A single phenylalanine on a helix of the target, QbsD from Gammaproteobacteria, lay ringed by side chains of a 91-residue minibinder. Keep it in mind as we follow a series of candidates, each made from the best design so far, the incumbent, and compared with it. Every structure and every effect on binding described here was predicted by computer, not measured.

Here is the target: MLVLSQVQLDEIVKHAEKEHPIEACGLIVGPCGSNKPELVIPMHNSAASEVYFRFDSRQQLQVWRQMEEKELEPIVLYHSHSGSRAYPSREDLAFSVSPQIHHVILSTAPASRLELRSYRYVQGHAVEEIIKITQ

And here is the starting binder: RNVRKNARKYYLLLFNFSFTVVANRAQKGLDTRFSDDDLKTIRAILLAIDKYADTGDLKDLKDTVRKEEPKFADMNMPEEAAKNFVAAVMQ

The predicted pose of the binder on its target:
């Protein structure tokens, strides 16, 4: 189960809608060992693509250093799909090797607009988990 | 012993590395599928991250990235992204 605040959800939605039809991507970080998402960090999609995302490598390095300094770690990796449902791509599953990170996918595609799902990736398989929203 | 707390950062780096390769290949009209050699490099780094997660020691991860780094251009990893990936591991 993944617990998000309404504020965190709103930040992700606003980011994805602003970038549409380009895929939005970003992180939610939290205190090391807590598994508690606290700070949303929108990232620049340096792929500038409607079907792929990648974090801008300079921004990722800067964020990495900040997390080390503040004893934070990534809890959620989020991205949007502009032309499909909120389901992980074949590439997502092929490269996903950490069951500890929550992968949140939001659809901005008209037919599945604002579909929001969370997954753990376990040995190349997606395991969907419940998202609980708190106020 | 709480050695796993920083491992998420390295898994995220490797995940983004893989997507950066795929995105760059797609943009250039290349085959986005990873070859056996590509997967060998990814798996070597992954196993080193797993070892760091278990032991808290970055030595094997740093050594592995240094060993594999010459292959990154052949995988179509962009030069600046490869440099930043290495810098993140080596700091």
């Amino acid at each position: 189960m993944l617990v998000l605040s309404q504020v965190q959800l709103d930040e992700i939605v606003k980011h994805a809608e602003k970038e549409h039809p380009i895929e939005a991507c970003g992180l939610i970080v939290g205190p090391c060992g807590s598994n508690k998402p606290e700070l949303v960090i929108p990232m620049h999609n340096s792929a500038a693509s409607e079907v792929y995302f990648r974090f801008d490598s300079r921004q990722q390095l800067q964020v990495w250093r900040q997390m080390e300094e503040k004893e934070l770690e990534p809890i959620v990796l989020y991205h949007s799909h502009s032309g499909s449902r909120a389901y992980p791509s074949r590439e997502d599953l092929a490269f996903s090797v950490s069951p500890q990170i929550h992968h949140v996918i939001l659809s901005t595609a008209p037919a599945s607009r604002l579909e929001l799902r969370s997954y753990r990736y376990v040995q190349g398989h997606a395991v969907e988990e419940i998202i609980k929203i708190t106020q | 012993r709480n050695v796993r707390k920083n491992a998420r950062k390295y898994y995220l780096l490797l995940f983004n590395f893989s997507f950066t390769v795929v995105a760059n290949r797609a943009q250039k009209g290349l085959d986005t599928r990873f070859s056996d050699d590509d997967l060998k490099t990814i798996r070597a780094i992954l196993l080193a991250i797993d070892k760091y997660a278990d032991t808290g020691d970055l030595k094997d991860l740093k050594d592995t990235v240094r060993k594999e780094e010459p292959k990154f251009a052949d995988m179509n990893m962009p030069e600046e992204a490869a440099k930043n990936f290495v810098a993140a591991v080596m700091q």

That phenylalanine was the target's F95. The binder's first helix supplied most of the interface, reaching from the target's W64 and P74 to F95 and Y52, while its fourth helix touched the target's S57.

## Candidate 1: N16I

We began with N16I in the binder's first helix, which came out behind in the prediction. The asparagine had hydrogen-bonded to the target's Q60 and the backbone of F55. Isoleucine's branched, nonpolar side chain can do neither, but this candidate could not be placed reliably on the target, so the cause stayed uncertain.

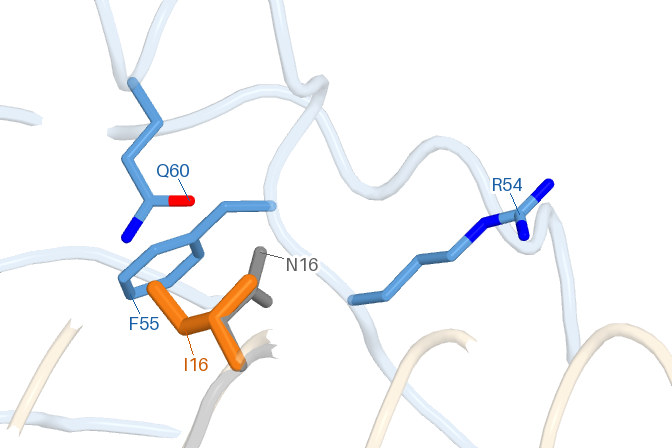
N16I laid onto the earlier design's pose, with the old side chain gray, the new one orange, and target residues R54, F55 and Q60 blue. Here and below, any dashes link polar atoms that lie close in one sampled model; the description keeps to bonds found in a majority of the models.

## Candidate 2: A81D

With A81D in the fourth helix, the design was expected to be a far stronger binder. Alanine had only grazed the target's S57. Aspartate rested against that serine, hydrogen-bonded to it and formed a salt bridge with the target's R54. A short carboxylate apparently suited a spot offering both a hydroxyl and a positive charge. This candidate became the incumbent.

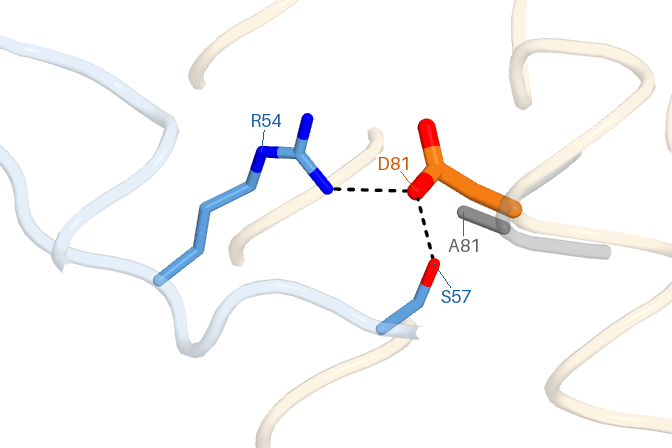
A81D beside target residues R54 and S57.

## Candidate 3: K9Y and N84E

Pairing K9Y in the first helix with N84E in the fourth put the candidate far behind in the prediction. Lysine had lain along the target's W64, M67 and P74 and paired its charge with E68; tyrosine touched only W64. Glutamate preserved the asparagine's hydrogen bond to the target's S57. Suspicion therefore fell on the missing lysine, though neither mutation was tested alone.

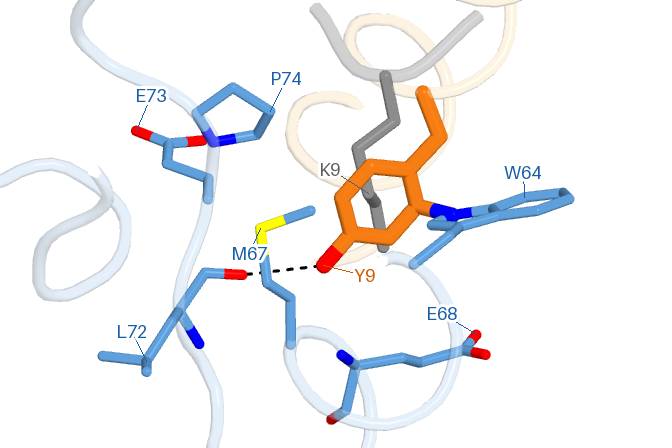
K9Y with target residues W64, M67, E68 and P74.

## Candidate 4: S18I

S18I, in the first helix, was expected to give a much weaker binder. Both side chains leaned on the target's F95, but now the binder's V22 lost touch with that ring, and its K9 lost the salt bridge to the target's E68. Perhaps the extra bulk nudged the helix out of position.

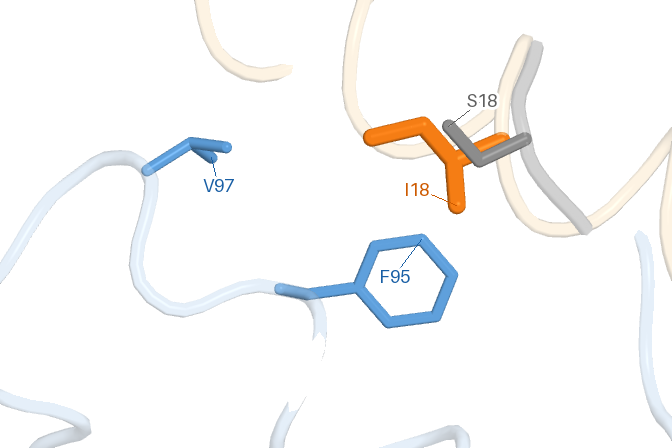
S18I next to target residues F95 and V97.

## Candidate 5: D81Y

Back on the fourth helix, D81Y came out far behind in the prediction. Tyrosine found hydrogen bonds to the target's S46 and F55 backbone, but gave up the salt bridge to R54 and the hydrogen bond to S57. Since alanine had also fared much worse than aspartate, the negative charge probably mattered here.

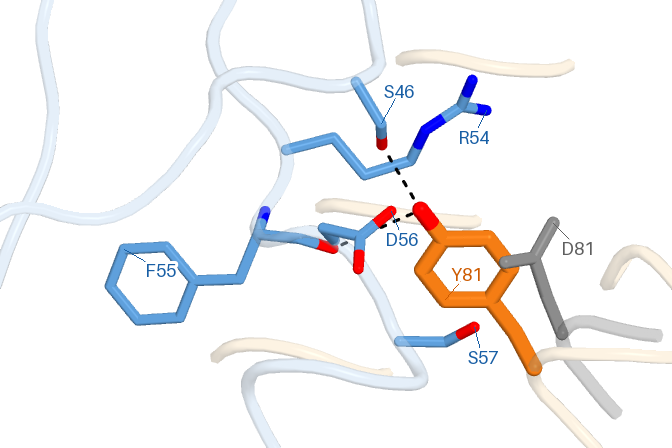
D81Y among target residues S46, R54, F55 and S57.

## Candidate 6: K9V and Q91A

Next came K9V with Q91A, at the binder's very end, and a far weaker binder was expected. Valine still touched the target's W64 and P74, but lacked lysine's reach to M67 and its charge for E68. Alanine, meanwhile, dropped the glutamine's hydrogen bond to the target's R65. Either loss could have contributed.

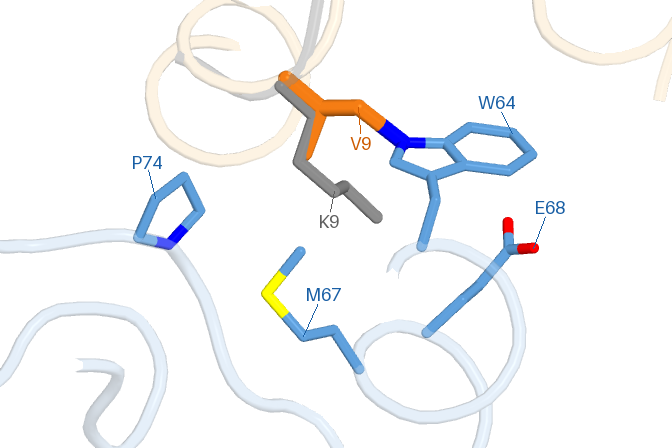
K9V with target residues W64, M67, E68 and P74.

## Candidate 7: Y11D and L12G

The neighbouring first-helix mutations Y11D and L12G finished far behind in the prediction. Tyrosine had covered the target's V97 and S98, and leucine had nestled among W64, P74 and I101. No trustworthy arrangement of the new complex emerged. Stripping away nonpolar surface was one plausible cause, and glycine's tendency to loosen helices was another.

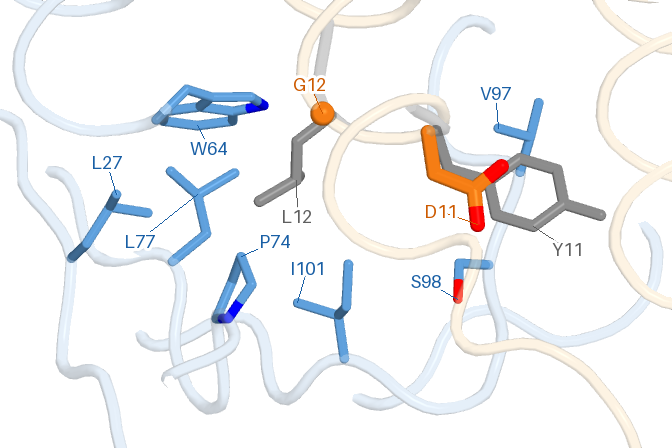
Y11D and L12G laid onto the earlier design's pose, near target residues W64, P74, V97, S98 and I101.

## Candidate 8: K9Y and D81Q

Combining K9Y with D81Q was expected to make the binder far weaker. Both mutations removed a charge that had formed a salt bridge, with the target's E68 and R54 respectively. That may have been the reason, but the candidate's placement was too uncertain to show what the new side chains did.

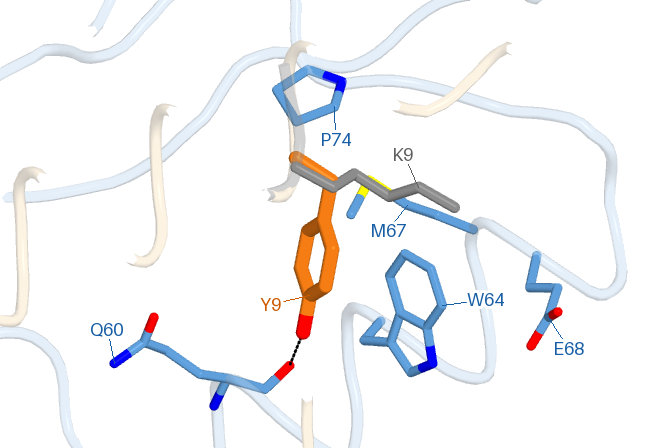
K9Y with target residues Q60, W64, M67, E68 and P74.

## Candidate 9: F15E and F19R

F15E and F19R exchanged two aromatic rings on the first helix for charges, and came out ahead in the prediction. Both phenylalanines had rested against the target's F95, with the one at 19 also lying beside the acidic E91 and D92.

Arginine stayed against F95, formed a salt bridge with D92 and gained a backbone hydrogen bond with the target's Y52. Glutamate left the target's F53 and L77, lay along F95, S96 and V97, and hydrogen-bonded to the V97 backbone. Long side chains with polar tips seemed to suit this mixed surface, although the credit belonged to the pair. Both joined A81D in the new incumbent.

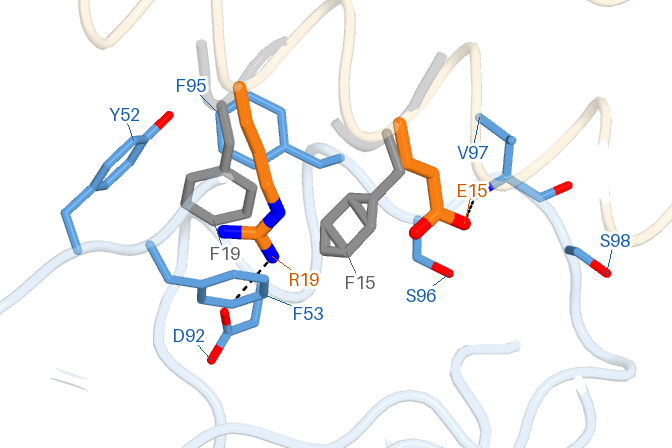
F15E and F19R with target residues Y52, F53, D92, F95, S96 and V97.

## Candidate 10: N2P and R8K

N2P and R8K, near the start of the binder, left the prediction about level. Position 2 had no lasting contact either way. Lysine at 8 lost arginine's hydrogen bonds to the target's N35 and P74 backbone, but retained the salt bridge to E73 and the contact with P74 and I101, which apparently sufficed. The incumbent stayed.

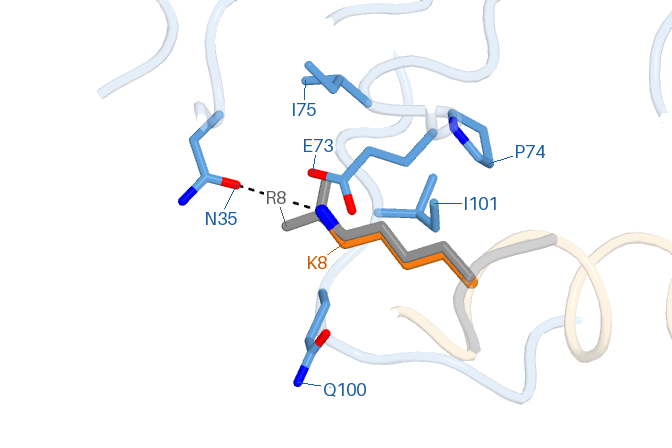
R8K near target residues N35, E73, P74 and I101.

## Candidate 11: N16F and S18A

With N16F and S18A, the candidate fell far behind in the prediction. Phenylalanine traded the asparagine's hydrogen bonds for contact with the target's F53, R54, F55 and L77, while alanine still touched F95. The binder's R19 and V22 both came away from the target's Y52. A rigid ring may have crowded the site, though the alanine could not be cleared of blame.

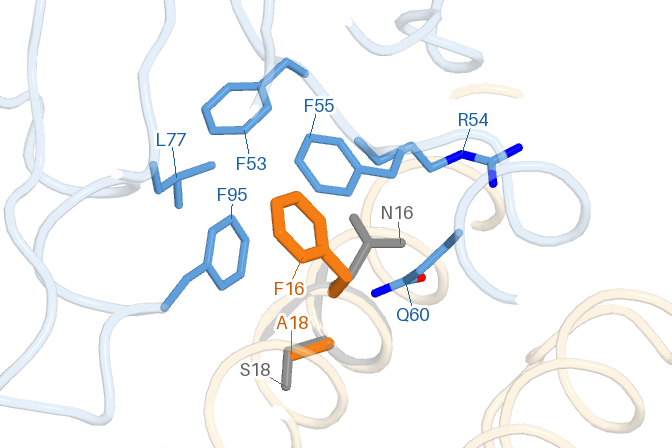
N16F and S18A among target residues F53, R54, F55, Q60, L77 and F95.

## Candidate 12: R19E and N84E

R19E together with N84E was expected to yield a much weaker binder. At position 19, the salt bridge to the target's D92 gave way to two negative charges side by side. Glutamate at 84 gained a salt bridge to the target's R58 but lost the hydrogen bond to S57. Repulsion at D92 seemed the likeliest explanation, although it was not isolated.

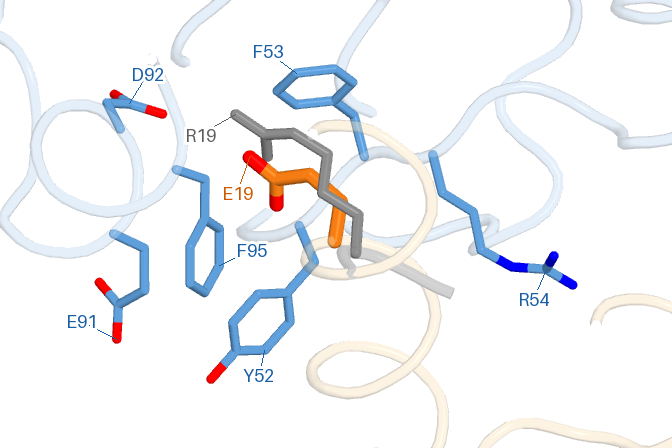
R19E with target residues Y52, F53, E91, D92 and F95.

## Candidate 13: N16M

N16M came out roughly even with the incumbent in the prediction and was not kept. Methionine lost the hydrogen bonds to the target's F55 and Q60, yet remained against both and reached F53 and L77. So those bonds appeared replaceable. A flexible, unbranched chain may have compensated through nonpolar contact where isoleucine and phenylalanine fitted less easily.

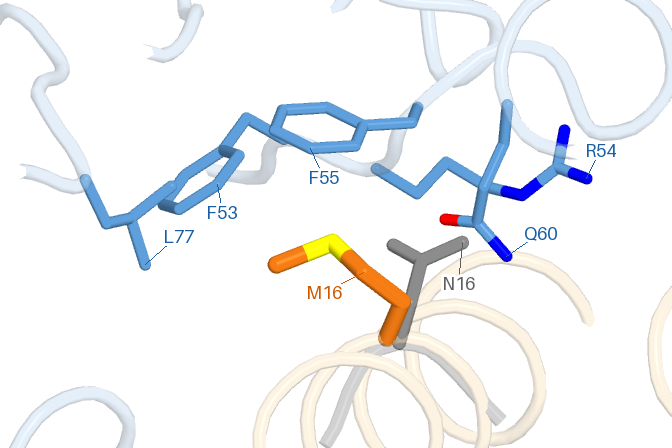
N16M among target residues F53, F55, Q60 and L77.

## Candidate 14: N16T and D81E

Taken together, N16T and D81E were expected to make a weaker binder. Threonine held the hydrogen bond to the target's Q60 but lost the one to the F55 backbone. Glutamate held the salt bridge to the target's R54 but lost the hydrogen bond to S57. Shape may have mattered at either position, since threonine branches near the backbone, like isoleucine, and glutamate is longer than aspartate.

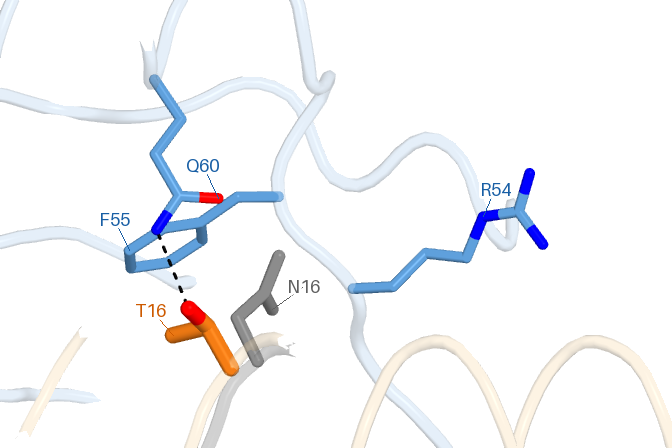
N16T beside target residues R54, F55 and Q60.

## Candidate 15: L12I and E80K

L12I plus E80K was expected to bind about as strongly as the incumbent, which remained in place. Isoleucine kept leucine's contacts with the target's W64, P74 and I101 and added L77. On the fourth helix, lysine forfeited a salt bridge to the target's R58 and merely brushed S57. The effects may have been small, or may have cancelled.

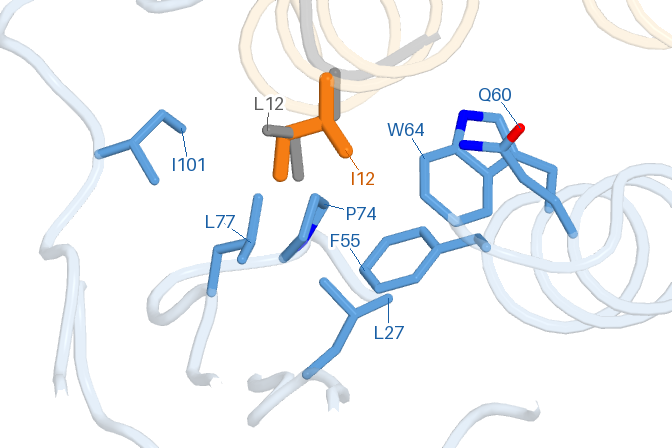
L12I with target residues W64, P74, L77 and I101.

## Candidate 16: E15N

E15N landed neither ahead nor behind in the prediction, so the glutamate stayed. Asparagine hydrogen-bonded to the target's backbone at F95 instead of V97, and still lay against F95. This suggested that binder position 15 did not need a negative charge.

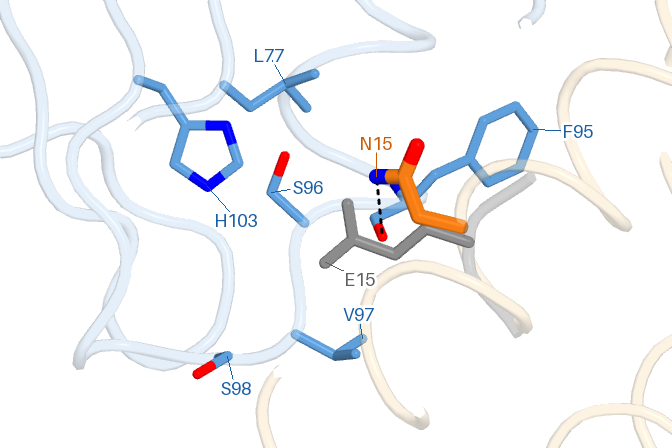
E15N near target residues F95, S96, V97 and H103.

## Candidate 17: Y10R

After Y10R, the binder was expected to be neither stronger nor weaker, and the incumbent held. Tyrosine had hardly reached the target's W64, whereas arginine formed a salt bridge with E68. Farther along the helix, however, hydrogen bonds to the target's Y52 and R54 disappeared, possibly offsetting the gain.

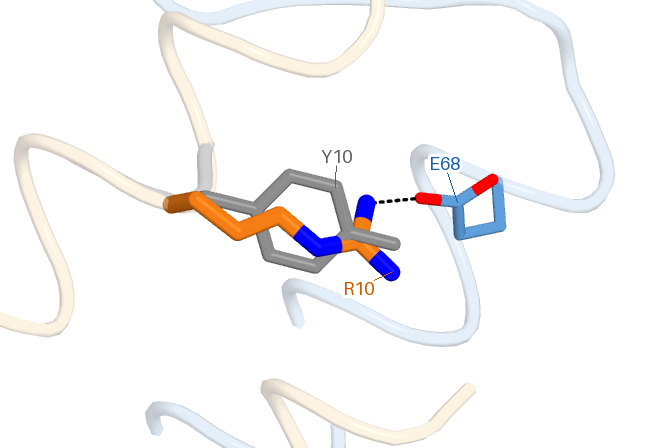
Y10R beside target residue E68.

## Candidate 18: N6A

N6A, early in the first helix, came out about level in the prediction and was not carried forward. Asparagine had only skimmed the target's C32, E68, L72 and E73, and alanine skimmed E73 alone. This position at the rim probably had little to lose.

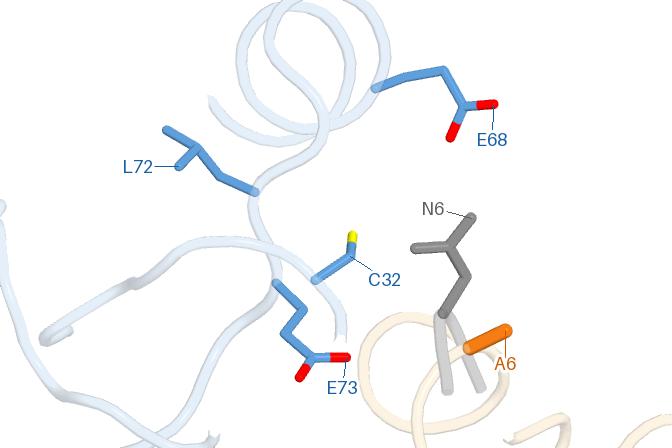
N6A near target residues C32, E68, L72 and E73.

## The overall picture

The best design was candidate 9, which carried F15E, F19R and A81D and was expected to be a far stronger binder than the start.

Here is its sequence: RNVRKNARKYYLLLENFSRTVVANRAQKGLDTRFSDDDLKTIRAILLAIDKYADTGDLKDLKDTVRKEEPKFADMNMPEEDAKNFVAAVMQ

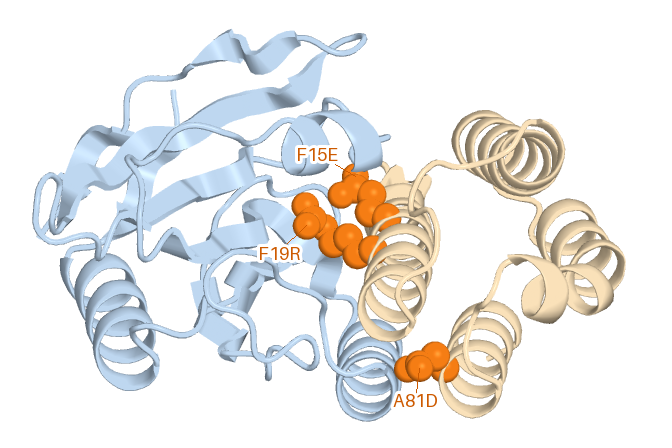
The whole final complex, with the target pale blue, the binder pale orange, and the side chains changed by F15E, F19R and A81D as orange spheres.

So what did this target want? The predictions most clearly favored aspartate at binder position 81, facing the target's R54 and S57. Around the target's F95, they favored arginine at 19, paired with the target's D92, together with a polar residue at 15 that could bond to the backbone and a small serine at 18. Toward the target's W64 and P74, they favored a positive charge at 8, lysine at 9, and leucine or isoleucine at 12, though that evidence came from paired mutations. Position 16 accepted asparagine or methionine, and positions 6 and 10 tolerated the changes tried.

The predictions disfavored isoleucine at 16 or 18 and alanine or tyrosine at 81. Within pairs, they also went against a ring or threonine at 16, replacing the lysine at 9, stripping the nonpolar side chains from 11 and 12, and setting a negative charge at 19 against the target's D92.